The target is a YjgF-like protein from leotiomyceta.

Target sequence: MSKATRIPIRTQKAPLPPPFLSQGIVVGDMVFCSGQVGVNPATGKMVEGSIQERTKQILKNLGAVLEAGGSSLQDAVKMNIFLADMNDFAAVNEVYSSFFADPKPARTCVAVKTLPMGTDVEIECAGVVSSVPTRGSRL

Starting nanobody, numbered sequentially along the chain: QLQLVESGGGLVQAGGSMRLSCAASGFIDKYVMGWHRQAPGKQRELVAKIFNKITKYDDSVKGRFTISRDNTKNTVYLQMNSLKVEDTAVYYCAAEDVSEVDGEDYWGQGTQVTVSS

Backbone model:
Amino acid sequence: MSKATRIPIRTQKAPLPPPFLSQGIVVGDMVFCSGQVGVNPATGKMVEGSIQERTKQILKNLGAVLEAGGSSLQDAVKMNIFLADMNDFAAVNEVYSSFFADPKPARTCVAVKTLPMGTDVEIECAGVVSSVPTRGSRL
Amino acid sequence: QLQLVESGGGLVQAGGSMRLSCAASGFIDKYVMGWHRQAPGKQRELVAKIFNKITKYDDSVKGRFTISRDNTKNTVYLQMNSLKVEDTAVYYCAAEDVSEVDGEDYWGQGTQVTVSS
Repeated sequence: MSKATRIPIRTQKAPLPPPFLSQGIVVGDMVFCSGQVGVNPATGKMVEGSIQERTKQILKNLGAVLEAGGSSLQDAVKMNIFLADMNDFAAVNEVYSSFFADPKPARTCVAVKTLPMGTDVEIECAGVVSSVPTRGSRL
Repeated sequence: QLQLVESGGGLVQAGGSMRLSCAASGFIDKYVMGWHRQAPGKQRELVAKIFNKITKYDDSVKGRFTISRDNTKNTVYLQMNSLKVEDTAVYYCAAEDVSEVDGEDYWGQGTQVTVSS
């Protein structure tokens, strides 16, 4: 058995990571993404307004990381949602449901005491590699 | 810095087969490995790419060419079957970094494939 190589993902289409973690890691035919909060990569700032807008930004950020690794949101197999307040469950699901076609990824959603930057939602995920990643691969 | 060296090119009759090899000086696991070709008077074009188990082929070679890799030997192969005169070109091995920000691409010097009628 050969040892699986861990390949770090780095894309400007999601917030660049601090020096102590990677945006995501490709290993075998899987991509594992770090948790994302609702930071807009173009501005570097937390998206203001509703939890729905932060959730949308998070899903866009995760999608960009997955795509840089040869995956996509539609190839996601596990989504973990962390909420500051479980009363936001319905609001988050409203946005979340529009991002996934069948089959839906497996999911965990839990409440936590605090989140980075004092935000109200964070999401992490894993997906399967289904395409050859290429820089500028939107063509 | 990764070095890539192609081998296995030469002269072959149309309808024949040939296998190209690309030996890398280091681990190839983290790269999208590929073959490109440049015919006389034409621009370099993609032939095939491989990342992990996933492959992509130019339409002109689908069903005739197969890209594969052996990570234990840091080697990529191109099996070319049912060769046509139009396949005549210099074939280059390439390694493309997955990283969009800090990645660097590497190229071999090429190996000539000539298909005679």

All structures and binding effects here are computed predictions, not measurements.

The first step changes binder Lys30 to Phe and Val101 to Thr. In this variant, the predicted hold on the target is weaker. In the starting design, Lys30 rests against target Ile7, and Val101, in the CDR3 loop, against target Arg10, Thr11 and Gln12. The variant has no reliable pose, and neither substitution can be singled out. The starting design remains the parent, the best design so far.

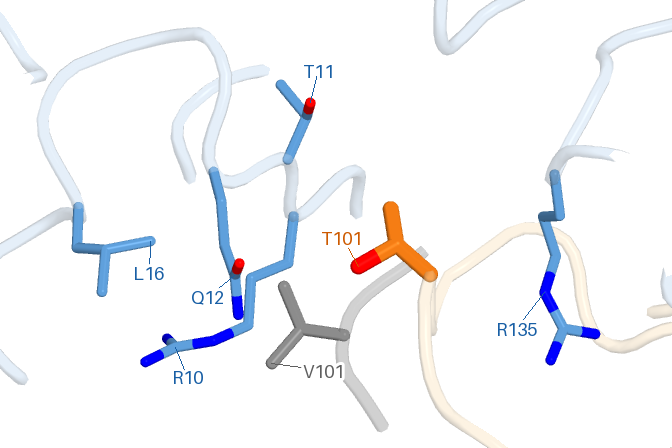
Binder Val101 to Thr near target Arg10, Thr11 and Gln12, with the old side chain gray, the new one orange and target residues blue. Each close-up shows one of several predicted models, with close polar atoms joined by dashes; the text follows the consensus of the predictions, so the two can differ.

Next come binder Asn52 to Asp and Glu104 to Ala. Checked in silico, the pair looks like a downgrade. Asn52, in CDR2, hydrogen-bonds to the backbone of target Gly28, while Glu104 only grazes target Arg135. Aspartate lacks asparagine's hydrogen-bond donor, which may matter, but there is no dependable pose to confirm it.

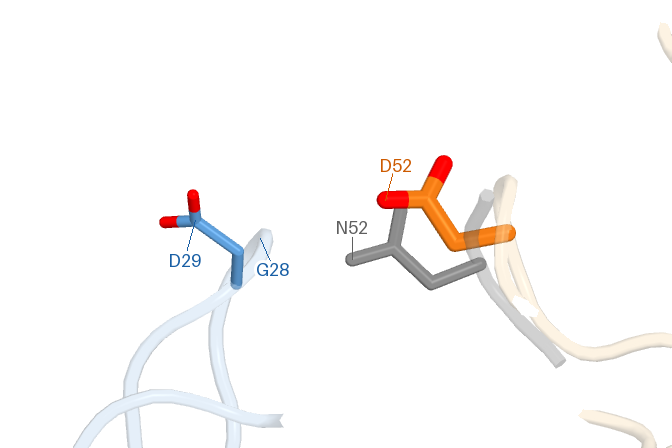
Binder Asn52 to Asp beside target Gly28 and Asp29.

With binder Phe51 to Trp and Ile54 to Met, both in CDR2, the modelled interaction gains strength over the parent. Trp51 keeps phenylalanine's contacts with target Ile7, Val26 and Pro133, trades Val129 for Val132, and adds a hydrogen bond to the Gly69 backbone. Met54 lies along target Val129 to Ser131, where isoleucine covered Ser130 to Val132. A large ring with an NH plausibly suits this greasy patch edged by backbone, though the credit cannot be divided. Both substitutions carry forward.

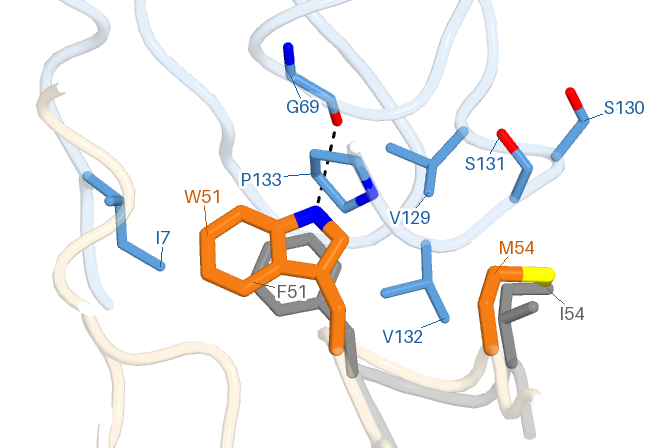
Binder Phe51 to Trp and Ile54 to Met, with target Ile7, Gly69 and Val129 through Pro133.

Judged against this parent, binder Ser99 to Gly in CDR3 diminishes predicted binding. Serine only brushes target Arg10 and Arg135, and glycine Arg10 and Thr11. Next door, however, binder Glu100 loses its backbone hydrogen bond with target Arg10 and its hold on Thr11. Glycine's flexibility may loosen the loop.

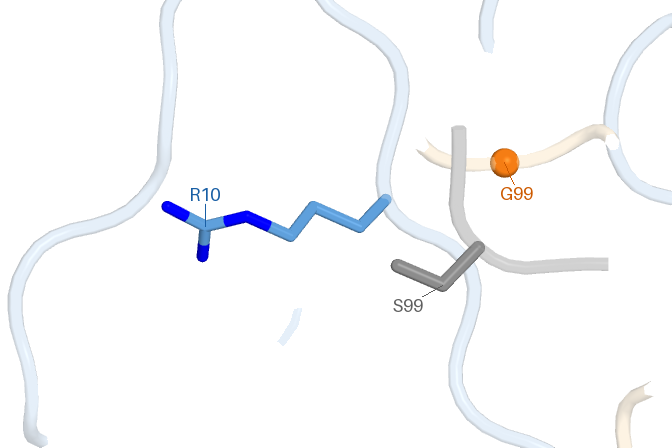
Binder Ser99 to Gly near target Arg10.

The bottom line on binder Val101 to Pro is improved predicted binding. Proline keeps valine's contacts with target Arg10 and Gln12, touches Thr11, and makes a backbone hydrogen bond to Arg135. Binder Val98 now meets target Ile9 and takes over backbone pairing with Arg10, while binder Glu100 gives up its hydrogen bond to target Thr11 and forms a salt bridge with Arg10. Proline's rigid ring may favor this shifted arrangement, and it joins the parent.

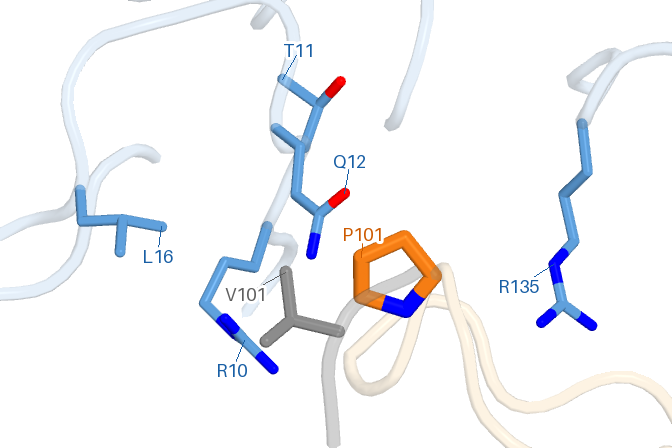
Binder Val101 to Pro among target Arg10, Thr11, Gln12 and Arg135.

In the binder Met54 to Ile variant, the computed hold on the target is weaker. Both side chains touch target Ser130 and Ser131, and isoleucine adds Val132. But binder Asn52 loses target Val129, binder Lys56 loses target Val132, and binder Pro101 loses target Thr11. This reversal isolates a benefit of methionine, perhaps in how it lets other residues settle.

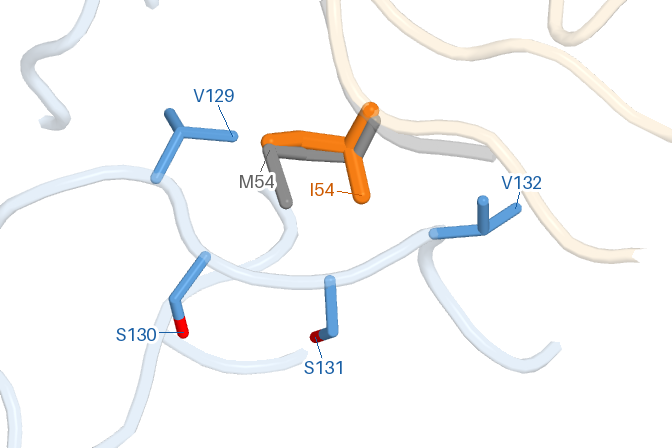
Binder Met54 to Ile alongside target Val129 through Val132.

Checked in silico, binder Ser99 to Lys looks like a major downgrade. In the current parent, serine sits against target Pro8 and hydrogen-bonds through its backbone to Arg10. A long, positive side chain may fit poorly in this version of the loop, but without a trustworthy pose that remains a guess.

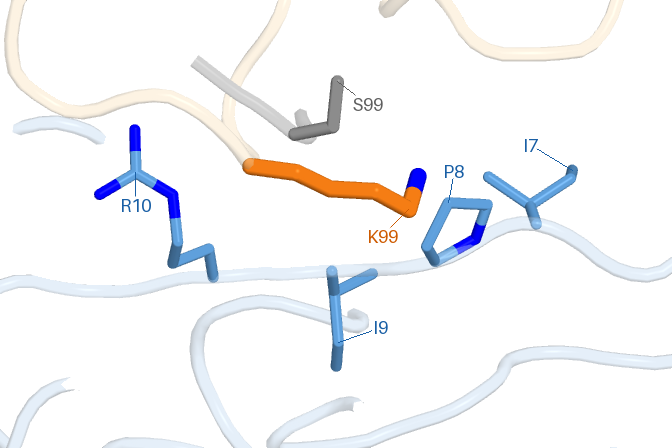
Binder Ser99 to Lys, overlaid on the parent's pose, with target Ile7 through Arg10.

With binder Asp97 to Tyr in CDR3, the modelled interaction loses a great deal of strength against the parent. Aspartate hardly reaches target Arg135, and tyrosine finds no lasting contact. Elsewhere, binder Val98 leaves target Ile9 and binder Gly103 gains a backbone hydrogen bond to target Arg138. Removing a negative charge near arginine may hurt, but the contacts don't explain so large a drop.

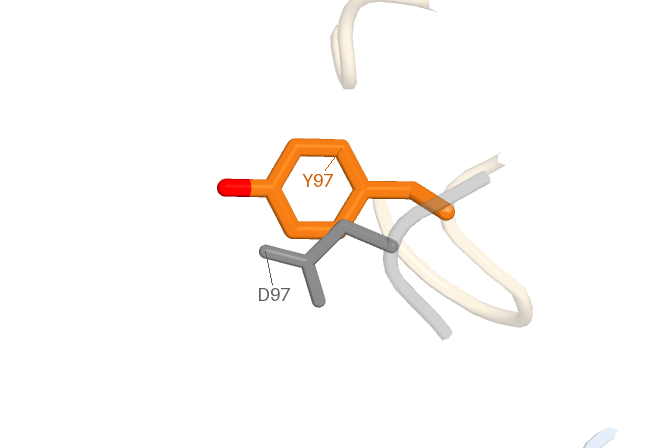
A close-up of binder Asp97 to Tyr.

Judged against the parent, binder Asp102 to Gly sharply diminishes predicted binding. Aspartate hydrogen-bonds to target Gln12, whereas glycine merely skims Arg138. Binder Trp51 also loses its hydrogen bond to target Gly69. The lost bonds and a floppier CDR3 could both contribute.

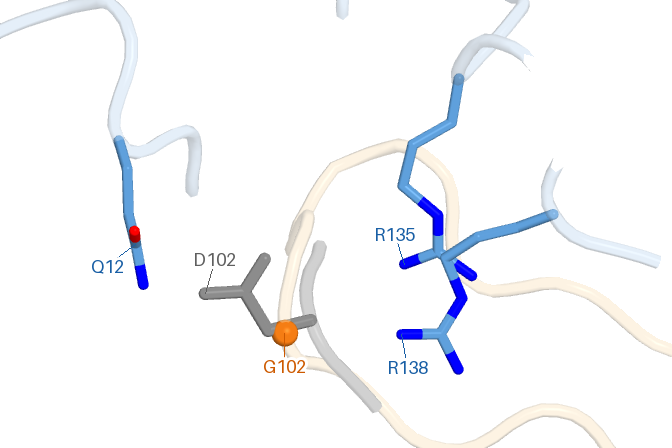
Binder Asp102 to Gly with target Gln12, Arg135 and Arg138.

The next step combines binder Met54 to Ile and Ser99 to Lys. The bottom line is much poorer predicted binding. No convincing pose shows what becomes of methionine's contacts with target Ser130 and Ser131, or serine's with target Pro8 and Arg10. Each substitution loses alone on this parent, and pairing them brings no rescue.

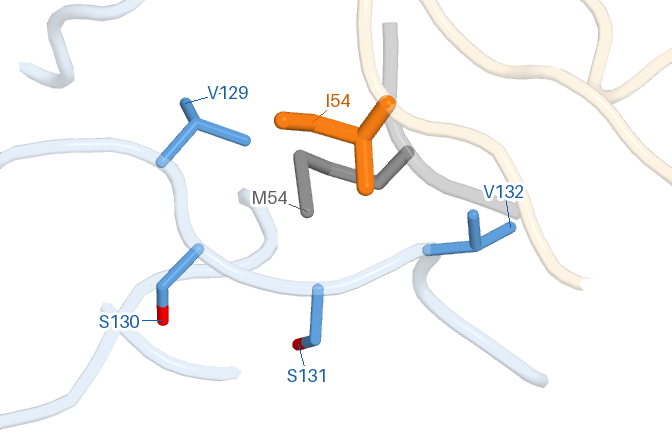
Binder Met54 to Ile near target Val129, Ser130, Ser131 and Val132.

In the binder Ser99 to Ile variant, the expected hold on the target is far weaker. Isoleucine keeps target Pro8 and reaches Ile7, but lacks serine's backbone hydrogen bond to Arg10. Binder Trp51's bond to target Gly69 goes too. The added hydrophobic contact apparently cannot pay for these disturbances.

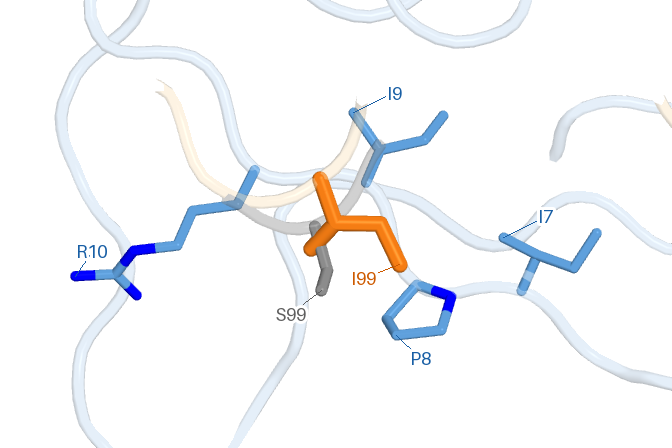
Binder Ser99 to Ile beside target Ile7 through Arg10.

Checked in silico, binder Pro101 to Phe looks like a downgrade. The backbone hydrogen bond to target Arg135 survives, but proline's packing against Arg10, Thr11 and Gln12 disappears. An aromatic ring may be too bulky to nestle against this target loop.

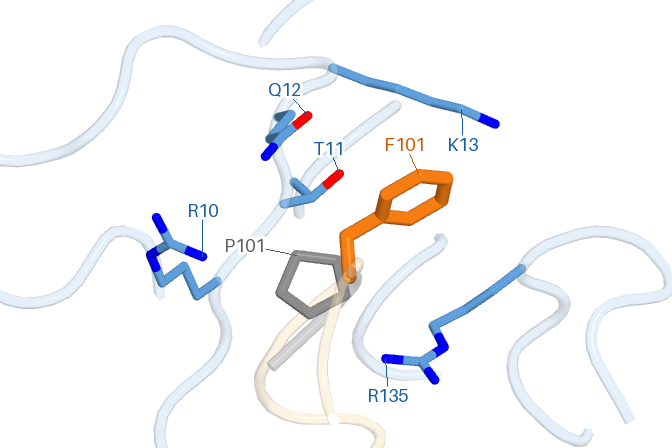
Binder Pro101 to Phe with target Arg10 through Lys13 and Arg135.

With binder Asn52 to Gln, the modelled interaction gains strength over the parent. Glutamine preserves the hydrogen bond to target Gly28 and the contact with Val129, and also reaches Val26. Binder Trp51 gains packing against target Gly69. The extra methylene seems to add hydrophobic contact while the amide keeps its job. Gln52 carries forward.

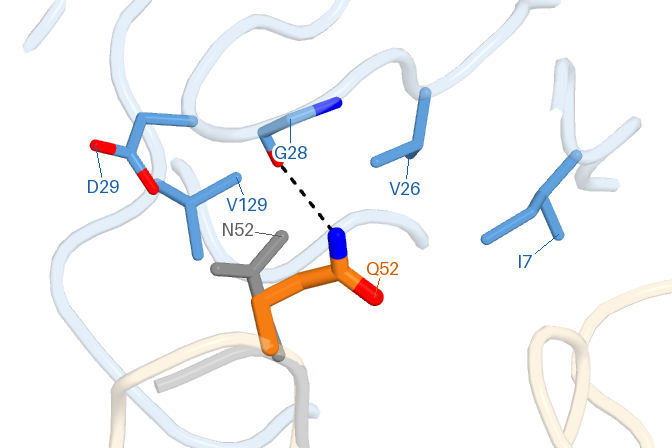
Binder Asn52 to Gln near target Val26, Gly28 and Val129.

Judged against that parent, binder Ser99 to Lys together with Pro101 to Val improves predicted binding. Lys99 lies against target Pro8 and Arg10, without serine's backbone hydrogen bond. Where proline in this parent touches only target Arg10, Val101 spans Arg10, Thr11 and Gln12 and pairs with the Arg10 backbone. Binder Glu100 regains its hydrogen bonds to target Arg10 and Thr11, though binder Asp102 loses its bond to target Gln12.

Both substitutions are kept. Lys99 fares badly alongside Pro101 and Asn52, so its effect appears to depend on context. Valine restores a backbone NH that proline lacks, which may let the loop accommodate lysine, although Gln52 could also play a part.

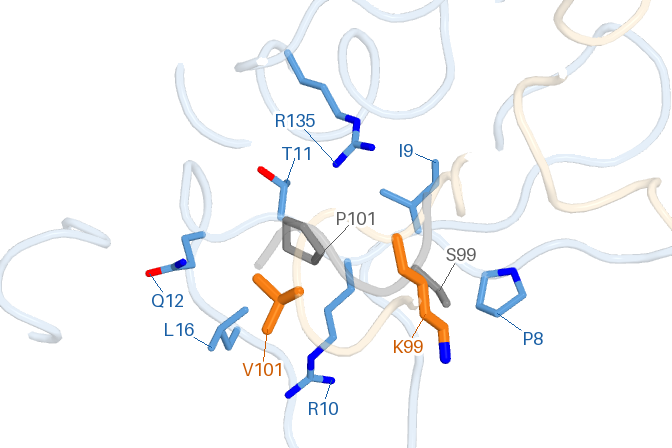
Binder Ser99 to Lys and Pro101 to Val along target Pro8 through Gln12.

The bottom line on binder Met54 to Phe with Asp105 to Trp is poorer predicted binding. Phenylalanine covers target Val129 to Ser131 as methionine does, but binder Gln52 loses target Val26 and Val129. In CDR3, Asp105 forms salt bridges with target Arg135 and Arg138 and touches Leu139, while tryptophan only leans on Arg138. Lost charge pairing is a likely cost, though it is not isolated here.

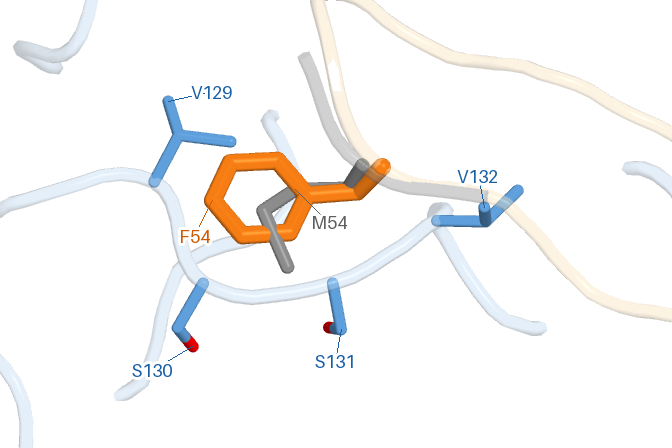
Binder Met54 to Phe beside target Val129 through Val132.

In the variant with binder Thr55 to Met and Glu100 to Gln, the predicted hold is about the same, so the parent stays. Either residue at 55 scarcely meets target Val132. Gln100 keeps the hydrogen bonds to target Arg10 and Thr11 while dropping contact with Arg135 and Arg138, suggesting that those bonds matter more here than the charge.

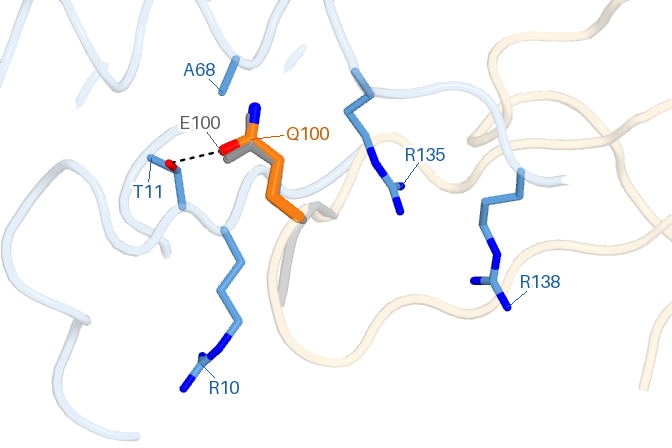
Binder Glu100 to Gln with target Arg10, Thr11, Arg135 and Arg138.

Checked in silico, binder Met54 to Trp with Glu100 to Asp looks like a severe downgrade. Trp54 retains methionine's contacts and adds target Asp29. Asp100 still bonds to target Arg10 and Thr11 but exchanges Arg135 and Arg138 for Gly136 and Gln12. Binder Trp51 loses its hydrogen bond to target Gly69, and binder Gln52 loses target Val26. Crowding in CDR2 is one possible cause, and the shorter acid in CDR3 another.

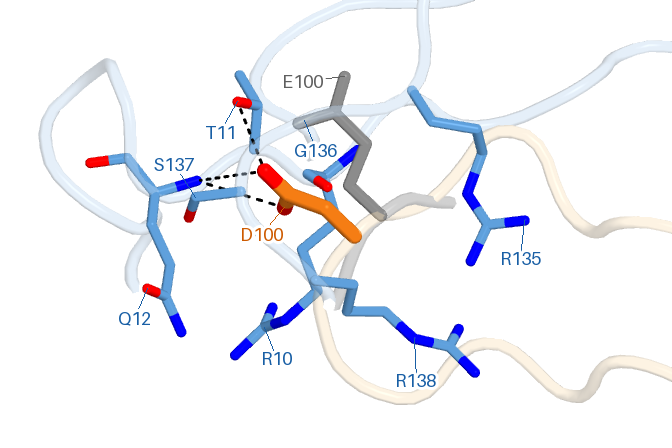
Binder Glu100 to Asp with target Arg10 through Gln12 and Arg135 through Arg138.

With binder Trp51 to Met, the modelled interaction is far weaker than the parent's. Tryptophan touches target Ile7, Val26, Gly69, Val132 and Pro133 and hydrogen-bonds to the Gly69 backbone. Methionine keeps only Pro133. Being hydrophobic is apparently not enough without the ring's breadth and its donor.

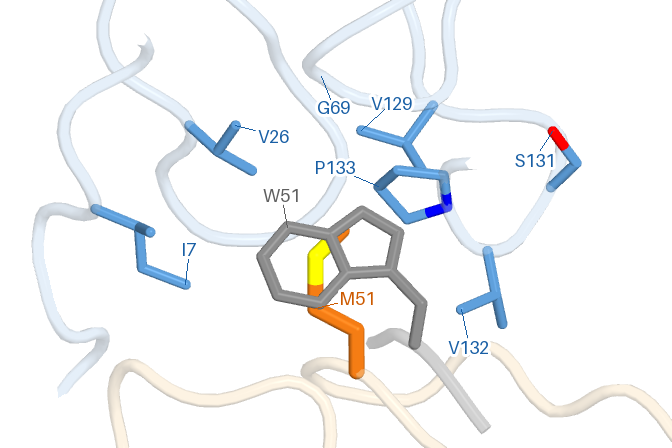
Binder Trp51 to Met among target Ile7, Val26, Gly69, Val132 and Pro133.

The best design overall carries Phe51 to Trp, Asn52 to Gln, Ile54 to Met and Ser99 to Lys, with position 101 back at valine. Its interface is confidently modelled, and it is predicted to bind far better than the start.

Final sequence: QLQLVESGGGLVQAGGSMRLSCAASGFIDKYVMGWHRQAPGKQRELVAKIWQKMTKYDDSVKGRFTISRDNTKNTVYLQMNSLKVEDTAVYYCAAEDVKEVDGEDYWGQGTQVTVSS

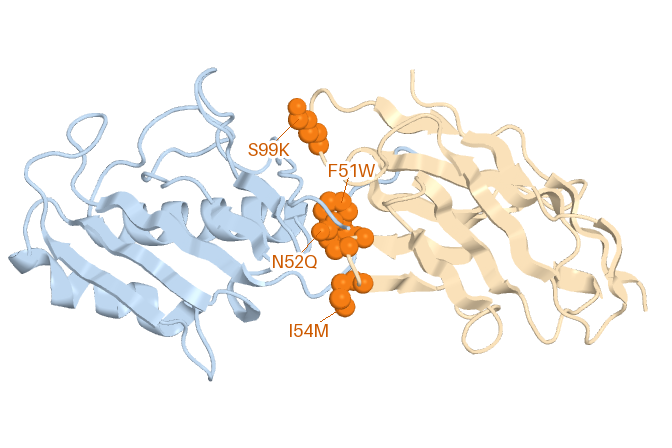
The whole final complex, with the target pale blue, the binder pale orange and side chains that differ from the start as orange spheres.

For this target, the predictions favor an interface carried by CDR2 and CDR3. In CDR2, they favor tryptophan at 51, covering the hydrophobic patch around target Ile7, Val26 and Pro133 while bonding to Gly69. Beside it go a long amide at binder position 52, reaching target Gly28 and Val26, and a flexible methionine at 54.

In CDR3, they favor backbone pairing with target Arg10, a side chain at binder position 100 that can hydrogen-bond to target Thr11, and a compact residue at 101. The binder's aspartates at 97, 102 and 105 are worth keeping near this arginine-rich surface: in the final model, Asp102 pairs with target Arg10, and Asp105 with target Arg135 and Arg138.

The predictions disfavor methionine at binder position 51, glycine at 99 or 102, isoleucine at 99, and the aromatics tried at 97 and 101. Aromatics at 54 and 105 also lose, though they are tested only in pairs of substitutions. Lysine at 99 is favored only in the company of Val101 and Gln52, so those positions are best judged together.